# Fitting a minibinder to Mini-ribonuclease 3

The surface in question spans several helices and neighbouring loops of Mini-ribonuclease 3 from an Oscillospiraceae bacterium. The binder is a 67-residue minibinder with two helices.

Target sequence: MAETNQYNSLSLAFLGDAVYSLMVRERLIKDSGLSAGRLHKMSVESVNAAAQSEAMHRILPLLTEEENDVFRRARNSHPHHVPKNQETGDYHYATALEALFGYLYLEKKYDRLNELFEVIYSQR

Starting binder: SVAEDDALIAELEGQFADVYALWNEVRFNESGPDAERRKAEYEAILLDLLVQMRVAHDVRAARRRAQ

This is the structural model for those sequences.
């Protein structure tokens, strides 16, 4: 069994930023055929800290114990400095969302990634 | 030594967290060509730190196996 603590949480979040952004862009292209400018704007709006925090809250009740471990570790692992114009809660939850997606990607749990992403994306 | 391995890993993780915070400030709060350049610079540093952290972890794992 893979241990959830074998990866640095912020390293997972760094990877997860790319994974989550990829999934957002993939879905927007498939659903709408948007121009490059509109796609960029919608992807930015979908991946900002507040949006990612909301998404994390939405999937929280669905997490397995393993996934909850990743979430809690990442939420509690944060930079010493919090950006001045955002509350710590949104940054912690956004970081946790990205760490979870990075973790699932590294573990090759692609069906699980799609499942959670559908929960997030279906309500918008 | 094992103590030196742990200290190096902790130092690298601290550096990663610090640069990660700078990257977050840019990617969440700024836009435009200057912001994109600075974001890319932070990303390059984060990638280099990931390589260093992987090497440090591998060295520690090898040393622990050799006991």
């Amino acid at each position: 069994m893979a241990e959830t603590n074998q990866y640095n949480s912020l390293s997972l979040a760094f990877l997860g930023d790319a994974v989550y952004s990829l999934m957002v862009r993939e879905r927007l292209i498939k659903d709408s055929g948007l121009s490059a400018g509109r796609l960029h704007k919608m992807s930015v709006e979908s991946v900002n800290a507040a949006a990612q925090s909301e998404a994390m809250h939405r999937i929280l009740p669905l997490l397995t114990e393993e996934e909850n471990d990743v979430f809690r570790r990442a939420r509690n692992s944060h930079p010493h400095h919090v950006p001045k114009n955002q509350e710590t809660g949104d940054y912690h939850y956004a970081t946790a969302l990205e760490a979870l997606f990075g973790y699932l990607y590294l573990e090759k749990k692609y069906d699980r990634l799609n499942e959670l992403f559908e929960v997030i994306y279906s309500q918008r | 030594s094992v103590a030196e391995d742990d200290a190096l890993i902790a130092e690298l993780e601290g550096q990663f967290a610090d640069v990660y915070a700078l990257w977050n400030e840019v990617r969440f709060n700024e836009s435009g060509p200057d912001a994109e350049r600075r974001k890319a610079e932070y990303e390059a540093i984060l990638l280099d730190l990931l390589v260093q952290m992987r090497v440090a972890h591998d060295v520690r794992a090898a040393r622990r196996r050799a006991q």

Every structure and outcome here is computed, with nothing measured in a laboratory. Each mutant is made from the best design so far and compared with it. The starting binder cannot be placed reliably on the target.

## The binder's two helices

Phe28 in binder helix 1 and Leu47 in helix 2 have no established partners. Does Phe28→Trp/Leu47→Met make a better or a worse binder?

Prediction: A better binder, and both mutations carry forward. Trp28 rests against target Ala49, Tyr91 and Ala94, and Met47 against target Phe14. The larger ring and the flexible methionine may both improve nonpolar packing.

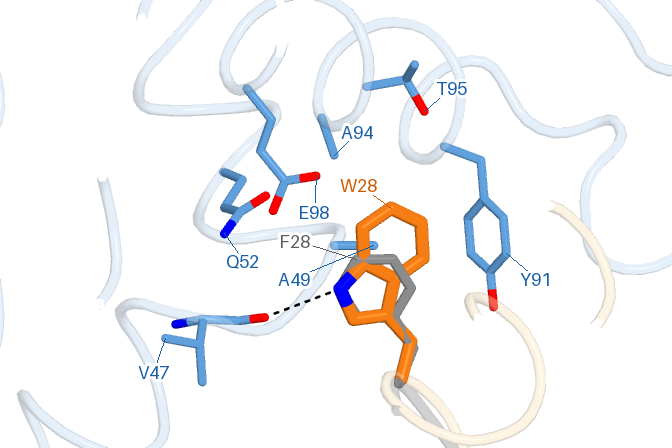
Phe28→Trp near target Ala49, Tyr91 and Ala94, with the old side chain gray, the new orange and target residues blue. Here and below, any dashes link polar atoms that lie close in one sampled model; some don't hold up in repeat predictions, and the text doesn't count them.

In helix 1, Glu13 grazes target Asn8, while Trp28 meets target Ala49, Tyr91 and Ala94. Does Glu13→Ile/Trp28→Phe compromise recognition?

Prediction: Yes, recognition suffers, and the binder loses its defined position. The smaller ring may be responsible, though Ile13 could contribute.

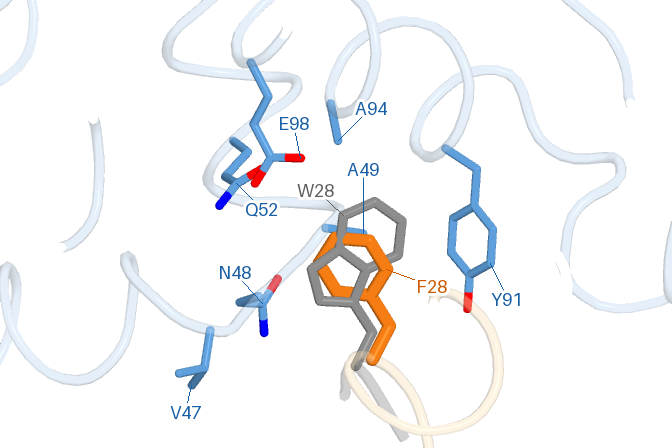
Trp28→Phe beside target Ala49, Tyr91 and Ala94.

Ala21 in helix 1 touches target Pro79 and Pro83 and has a backbone hydrogen bond with target Gln86. What does Ala21→Ile do to affinity?

Prediction: Leaves it about the same, so Ala21 stays. Isoleucine touches both prolines without the hydrogen bond, suggesting that extra bulk brings no net benefit at this loop.

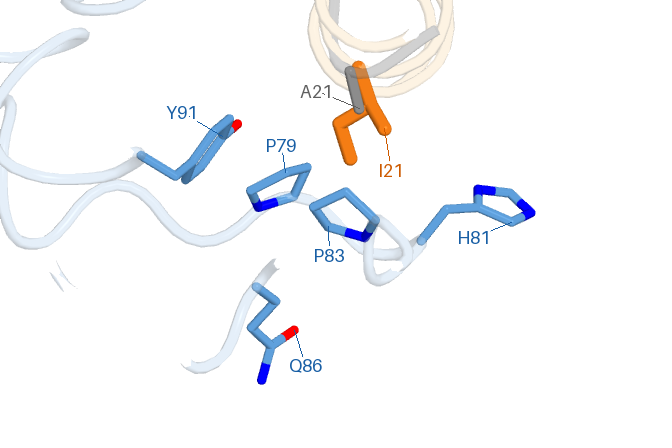
Ala21→Ile beside target Pro79, Pro83 and Gln86.

Leu50 in helix 2 lies against target Ser11 and Phe14. Should I expect Leu50→Arg to leave binding intact, or change it?

Prediction: Change it, for the worse. Arginine hydrogen-bonds to Ser11 but gives up Phe14, and binder Met53 loses target Asn8. A polar bond seems a poor exchange for leucine's packing.

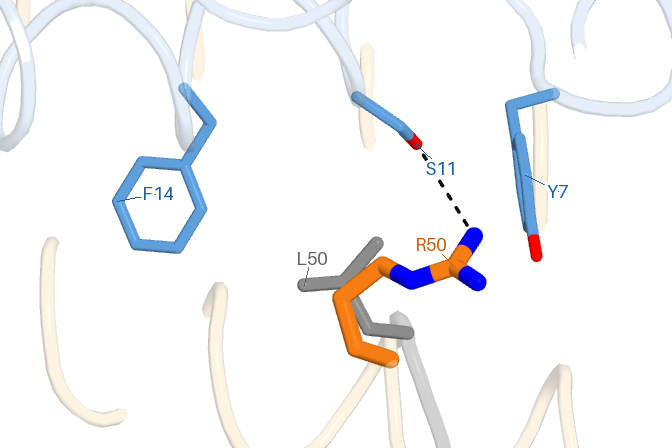
Leu50→Arg near target Tyr7, Ser11 and Phe14.

Trp23 in helix 1 contacts target Phe14 and Asp17. Does Trp23→Tyr give a better or a worse binder?

Prediction: A worse binder. Tyrosine keeps Phe14 and hydrogen-bonds to Asp17, but binder Tyr20, Ala21 and Leu50 lose target Thr95, Gln86 and Ser11, respectively. The broader tryptophan may help seat both helices.

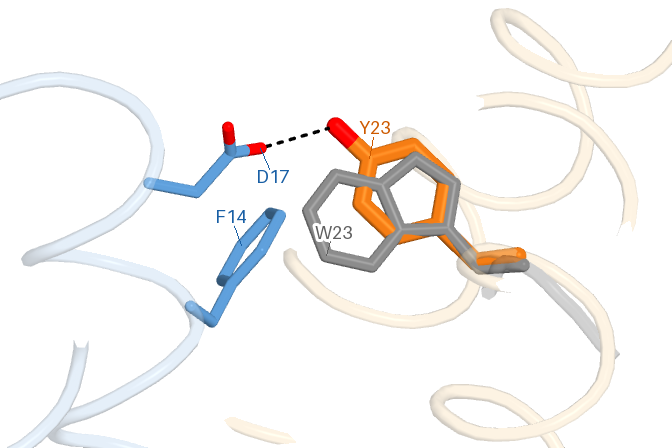
Trp23→Tyr beside target Phe14 and Asp17.

Binder Ala21 meets target Pro79, Pro83 and Gln86, and Leu50 meets target Ser11 and Phe14. Does Ala21→Thr/Leu50→Lys compromise recognition?

Prediction: Yes, severely, leaving no dependable binding arrangement. A charge at position 50 may again be unwelcome, and threonine favors helices less than alanine does.

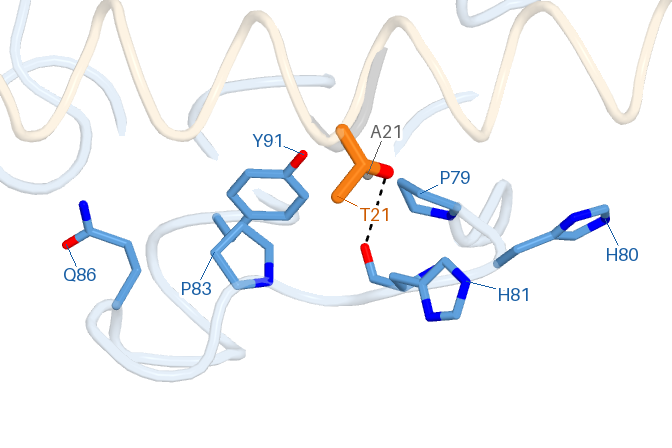
Ala21→Thr near target Pro79, Pro83 and Gln86.

## The target's N-terminal region and its neighbours

Arg54 and Val59 in binder helix 2 make no lasting target contact. What does Arg54→Trp/Val59→Ala do to affinity?

Prediction: Raises it greatly, and both mutations join the best design so far. Trp54 nestles against target Tyr7, Ser11, Leu12 and Leu106 and hydrogen-bonds to Ser11, while Ala59 remains uninvolved. Covering this largely nonpolar patch probably explains the gain, though the mutations are not tested separately. Binder Glu13, Glu43 and His57 also gain contacts, while Ala17 and Tyr20 lose some.

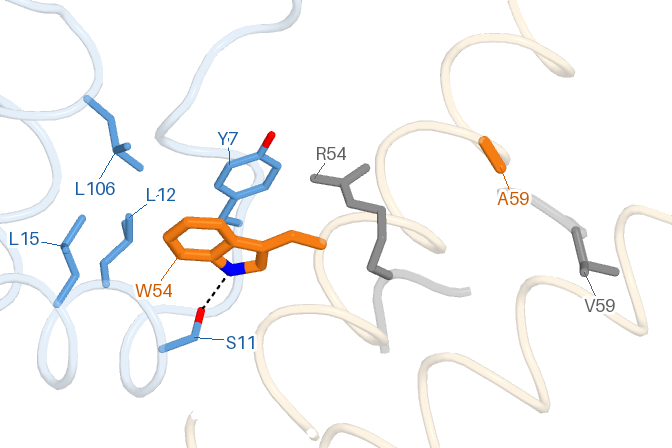
Arg54→Trp/Val59→Ala with target Tyr7, Ser11, Leu12 and Leu106.

Asp18 in helix 1 touches target His80, and Asp58 in helix 2 touches and hydrogen-bonds to target Tyr7. Should Asp18→Glu/Asp58→Thr leave binding intact, or change it?

Prediction: Change it, much for the worse, with no reliable placement. Threonine may fail to replace the bond to Tyr7, or the longer glutamate may fit poorly.

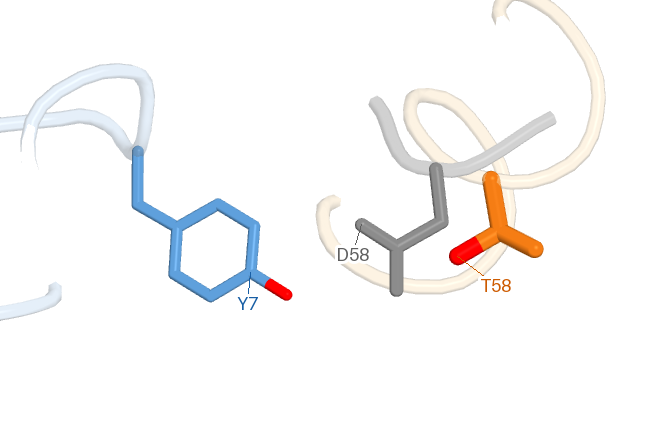
Asp58→Thr near target Tyr7, with the mutant laid onto the earlier design's pose.

Arg27 in helix 1 forms salt bridges with target Asp17 and Glu98, and Trp54 covers the patch around target Leu12. Is Arg27→His/Trp54→Lys a better or a worse binder?

Prediction: A far worse binder, with no settled position. Histidine is shorter and mostly neutral, and lysine lacks a ring, so both interactions probably suffer.

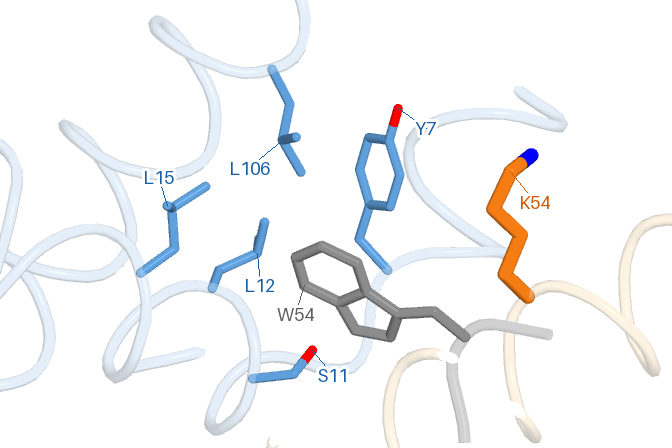
Trp54→Lys near target Tyr7, Ser11, Leu12 and Leu106.

Binder Asp18 touches target His80, and Glu43 in helix 2 leans on target Phe14. Does Asp18→Thr/Glu43→Phe compromise recognition?

Prediction: Yes, badly, and the complex becomes uncertain. A ring beside Phe14 looks chemically reasonable, so the contacts offer no clear explanation.

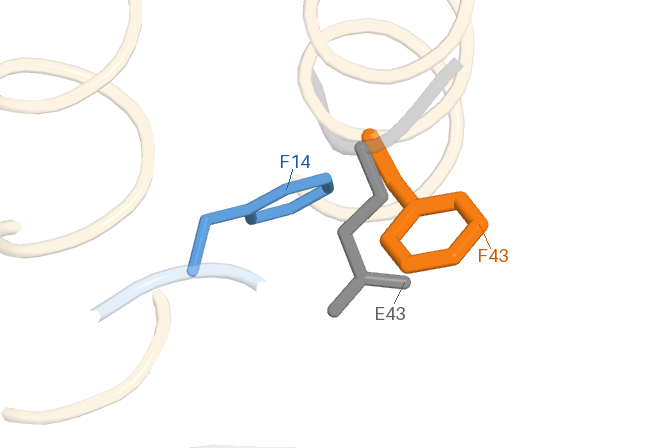
Glu43→Phe beside target Phe14.

Binder Arg27 pairs with target Asp17 and Glu98, and Met47 rests on target Phe14. What does Arg27→Ala/Met47→Lys do to affinity?

Prediction: Reduces it sharply, and no convincing complex emerges. Alanine cannot form salt bridges, and lysine brings charge to a nonpolar contact; either could matter.

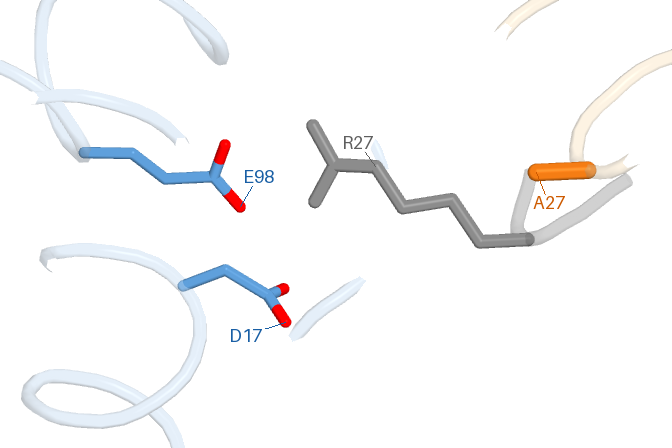
Arg27→Ala near target Asp17 and Glu98.

Phe16 in helix 1 sits against target Leu10, Ser11 and Phe14, and Trp28 now meets target Asn48, Ala49 and Tyr91. Will Phe16→His/Trp28→Ser preserve binding, or change it?

Prediction: Change it, greatly for the worse, leaving the binder's position unresolved. Smaller, more polar side chains probably cover both patches poorly.

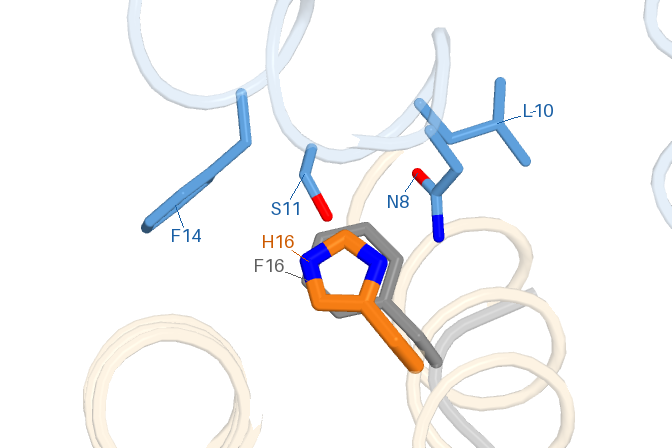
Phe16→His beside target Leu10, Ser11 and Phe14.

Ala61 in binder helix 2 has no consistent target partner. Does Ala61→Glu make the binder better or worse?

Prediction: Much worse. Glutamate only brushes target Gln6. Binder Tyr20 regains target Phe14, but Met53 loses target Asn8, and Trp54 loses its packing and hydrogen bond with target Ser11. The larger, charged residue may shift helix 2.

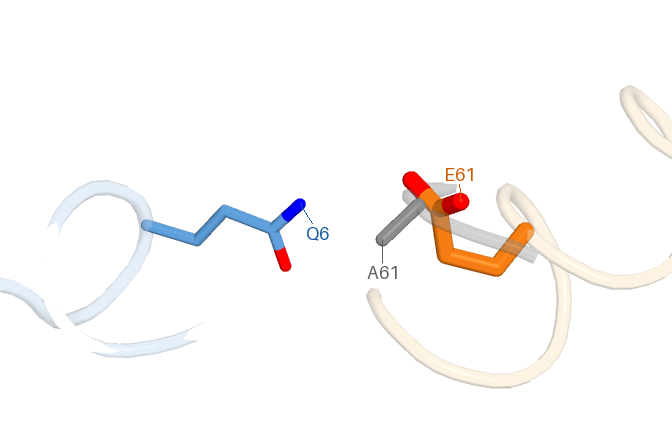
Ala61→Glu near target Gln6.

## The patch around target Tyr91

Binder Arg27 bridges target Asp17 and Glu98, while Trp28 touches target Asn48, Ala49 and Tyr91. Does Arg27→Ser/Trp28→Tyr compromise recognition?

Prediction: Yes, severely. Ser27 finds no lasting partner, and Tyr28 meets target Ala49, Pro83, Gln86 and Tyr91. Binder Asn24 replaces Asn29 in hydrogen-bonding to Tyr91. These new contacts apparently cannot offset losing the salt bridges and the larger ring.

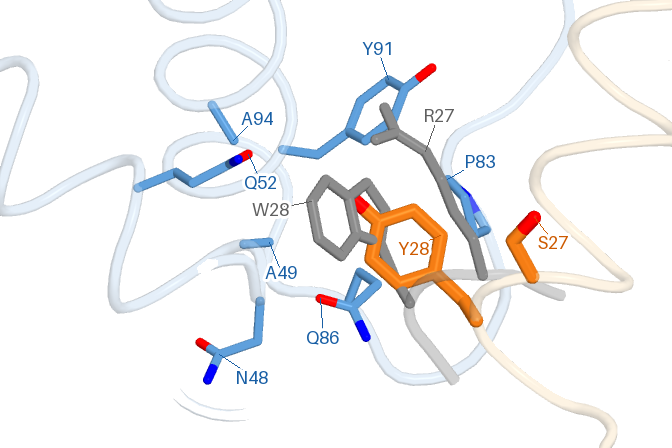
Arg27→Ser/Trp28→Tyr with target Ala49, Pro83, Gln86 and Tyr91.

With binder Trp28 against target Asn48, Ala49 and Tyr91, what does Trp28→Phe alone do to affinity?

Prediction: Reduces it. Phenylalanine keeps the same partners, though binder Asp58 loses its packing against target Tyr7. This mutant isolates a preference for tryptophan, perhaps because its broader ring fills the site better.

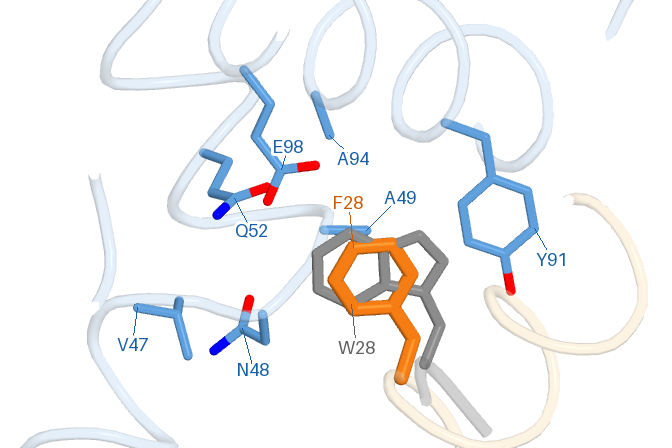
Trp28→Phe beside target Asn48, Ala49 and Tyr91.

## Around target Tyr7 and Asn8

In helix 2, Leu50 touches target Ser11 and Met53 touches target Asn8. Should I expect Leu50→His/Met53→Lys to leave binding intact, or change it?

Prediction: Change it, much for the worse, with no trustworthy placement. Although both target residues are polar, they seem to suit nonpolar packing partners.

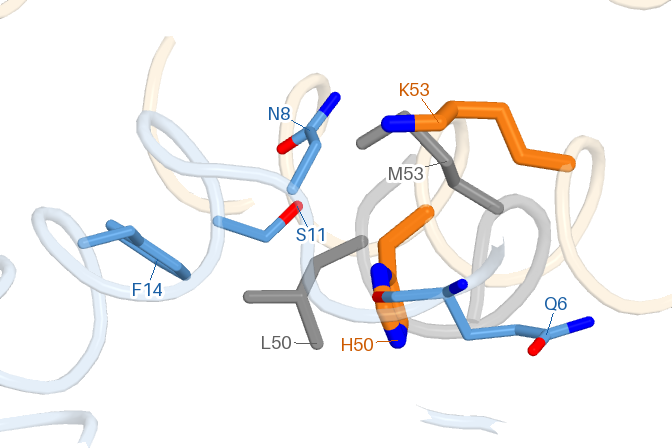
Leu50→His/Met53→Lys near target Asn8, Ser11 and Phe14.

Binder Phe16 contacts target Leu10, Ser11 and Phe14, and Asp58 hydrogen-bonds to target Tyr7. Does Phe16→Leu/Asp58→Phe yield a better or a worse binder?

Prediction: A far worse binder, whose position is uncertain. Leucine offers less surface, and phenylalanine cannot supply aspartate's hydrogen bond, so both may contribute.

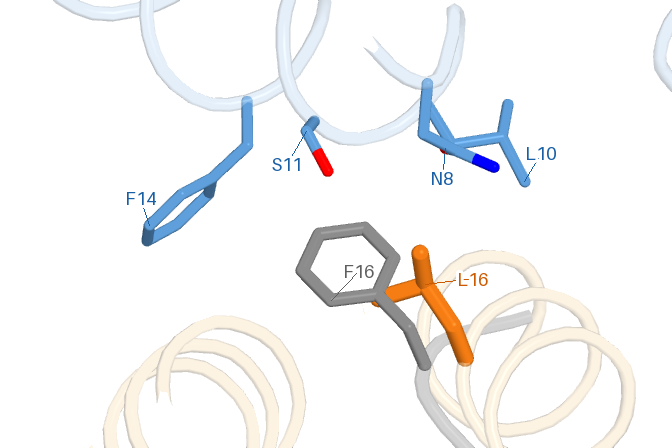
Phe16→Leu beside target Leu10, Ser11 and Phe14.

In helix 1, Glu13 rests against target Asn8, while Leu22 has no regular target contact. Does Glu13→Arg/Leu22→Gln compromise recognition?

Prediction: Yes, heavily, and no clear binding arrangement remains. The charge reversal may be unfavorable, or losing leucine may unsettle the binder itself; the contacts cannot decide.

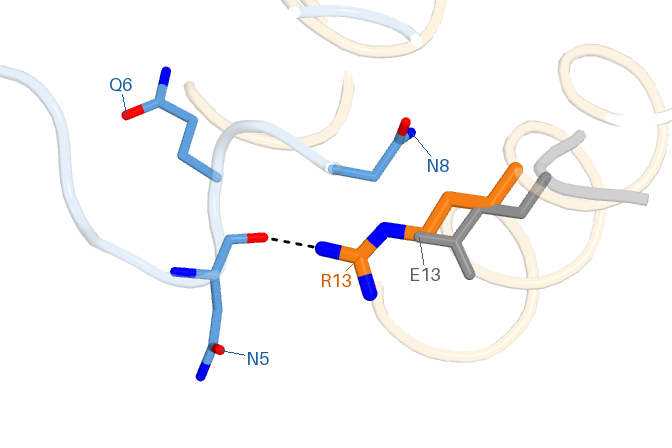
Glu13→Arg near target Asn5, Gln6 and Asn8.

His57 in helix 2 lies against target Tyr7. What does His57→Ile do to affinity?

Prediction: Raises it, and the mutation is kept. Ile57 contacts target Gln6 and Tyr7, and binder Met53 gains target Ser11. Binder Asp58 reaches target Met1 and hydrogen-bonds to the backbone of target Ala2. The nonpolar isoleucine may help the target's N-terminus settle against helix 2.

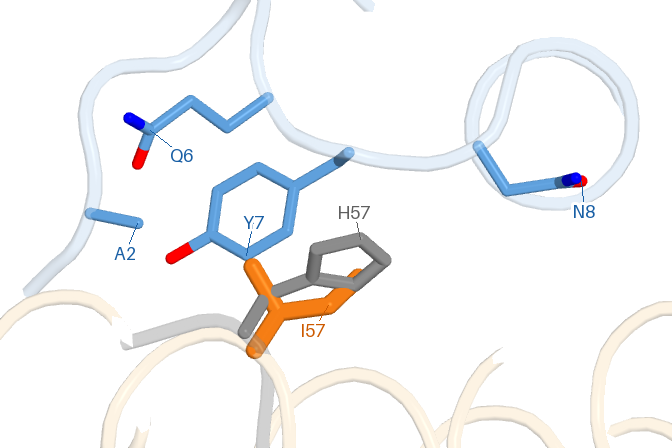
His57→Ile beside target Ala2, Gln6, Tyr7 and Asn8.

## The whole interface

The best design overall carries Phe28→Trp/Leu47→Met/Arg54→Trp/His57→Ile/Val59→Ala and is predicted to bind far better than the start.

Final binder: SVAEDDALIAELEGQFADVYALWNEVRWNESGPDAERRKAEYEAILMDLLVQMWVAIDARAARRRAQ

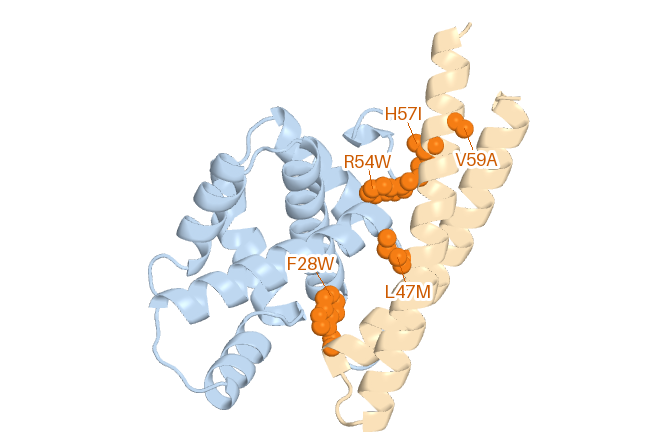
The final complex, with the target pale blue, the binder pale orange and side chains that differ from the start as orange spheres.

The predictions favor tryptophan at two binder sites: position 28, against target Ala49 and Tyr91, and position 54, against target Tyr7, Ser11, Leu12 and Leu106. They also favor aromatic Phe16 and Trp23 and nonpolar Met47, Leu50 and Met53 on the binder, covering the target stretch from Asn8 to Phe14, with binder Ile57 beside target Tyr7.

The favored polar contacts have specific partners: binder Arg27 pairs with target Asp17 and Glu98, and binder Asp58 bonds to target Tyr7 and Ala2. Single mutations support the choices at binder positions 23, 28, 50, 57 and 61, while the others rest on paired mutations and are less certain.

The predictions argue against shrinking the binder's aromatic residues, removing its salt bridges, or placing charge in its nonpolar contacts. They also favor small, neutral alanine over glutamate at binder position 61, where even a change at the rim can disturb contacts further along the helix.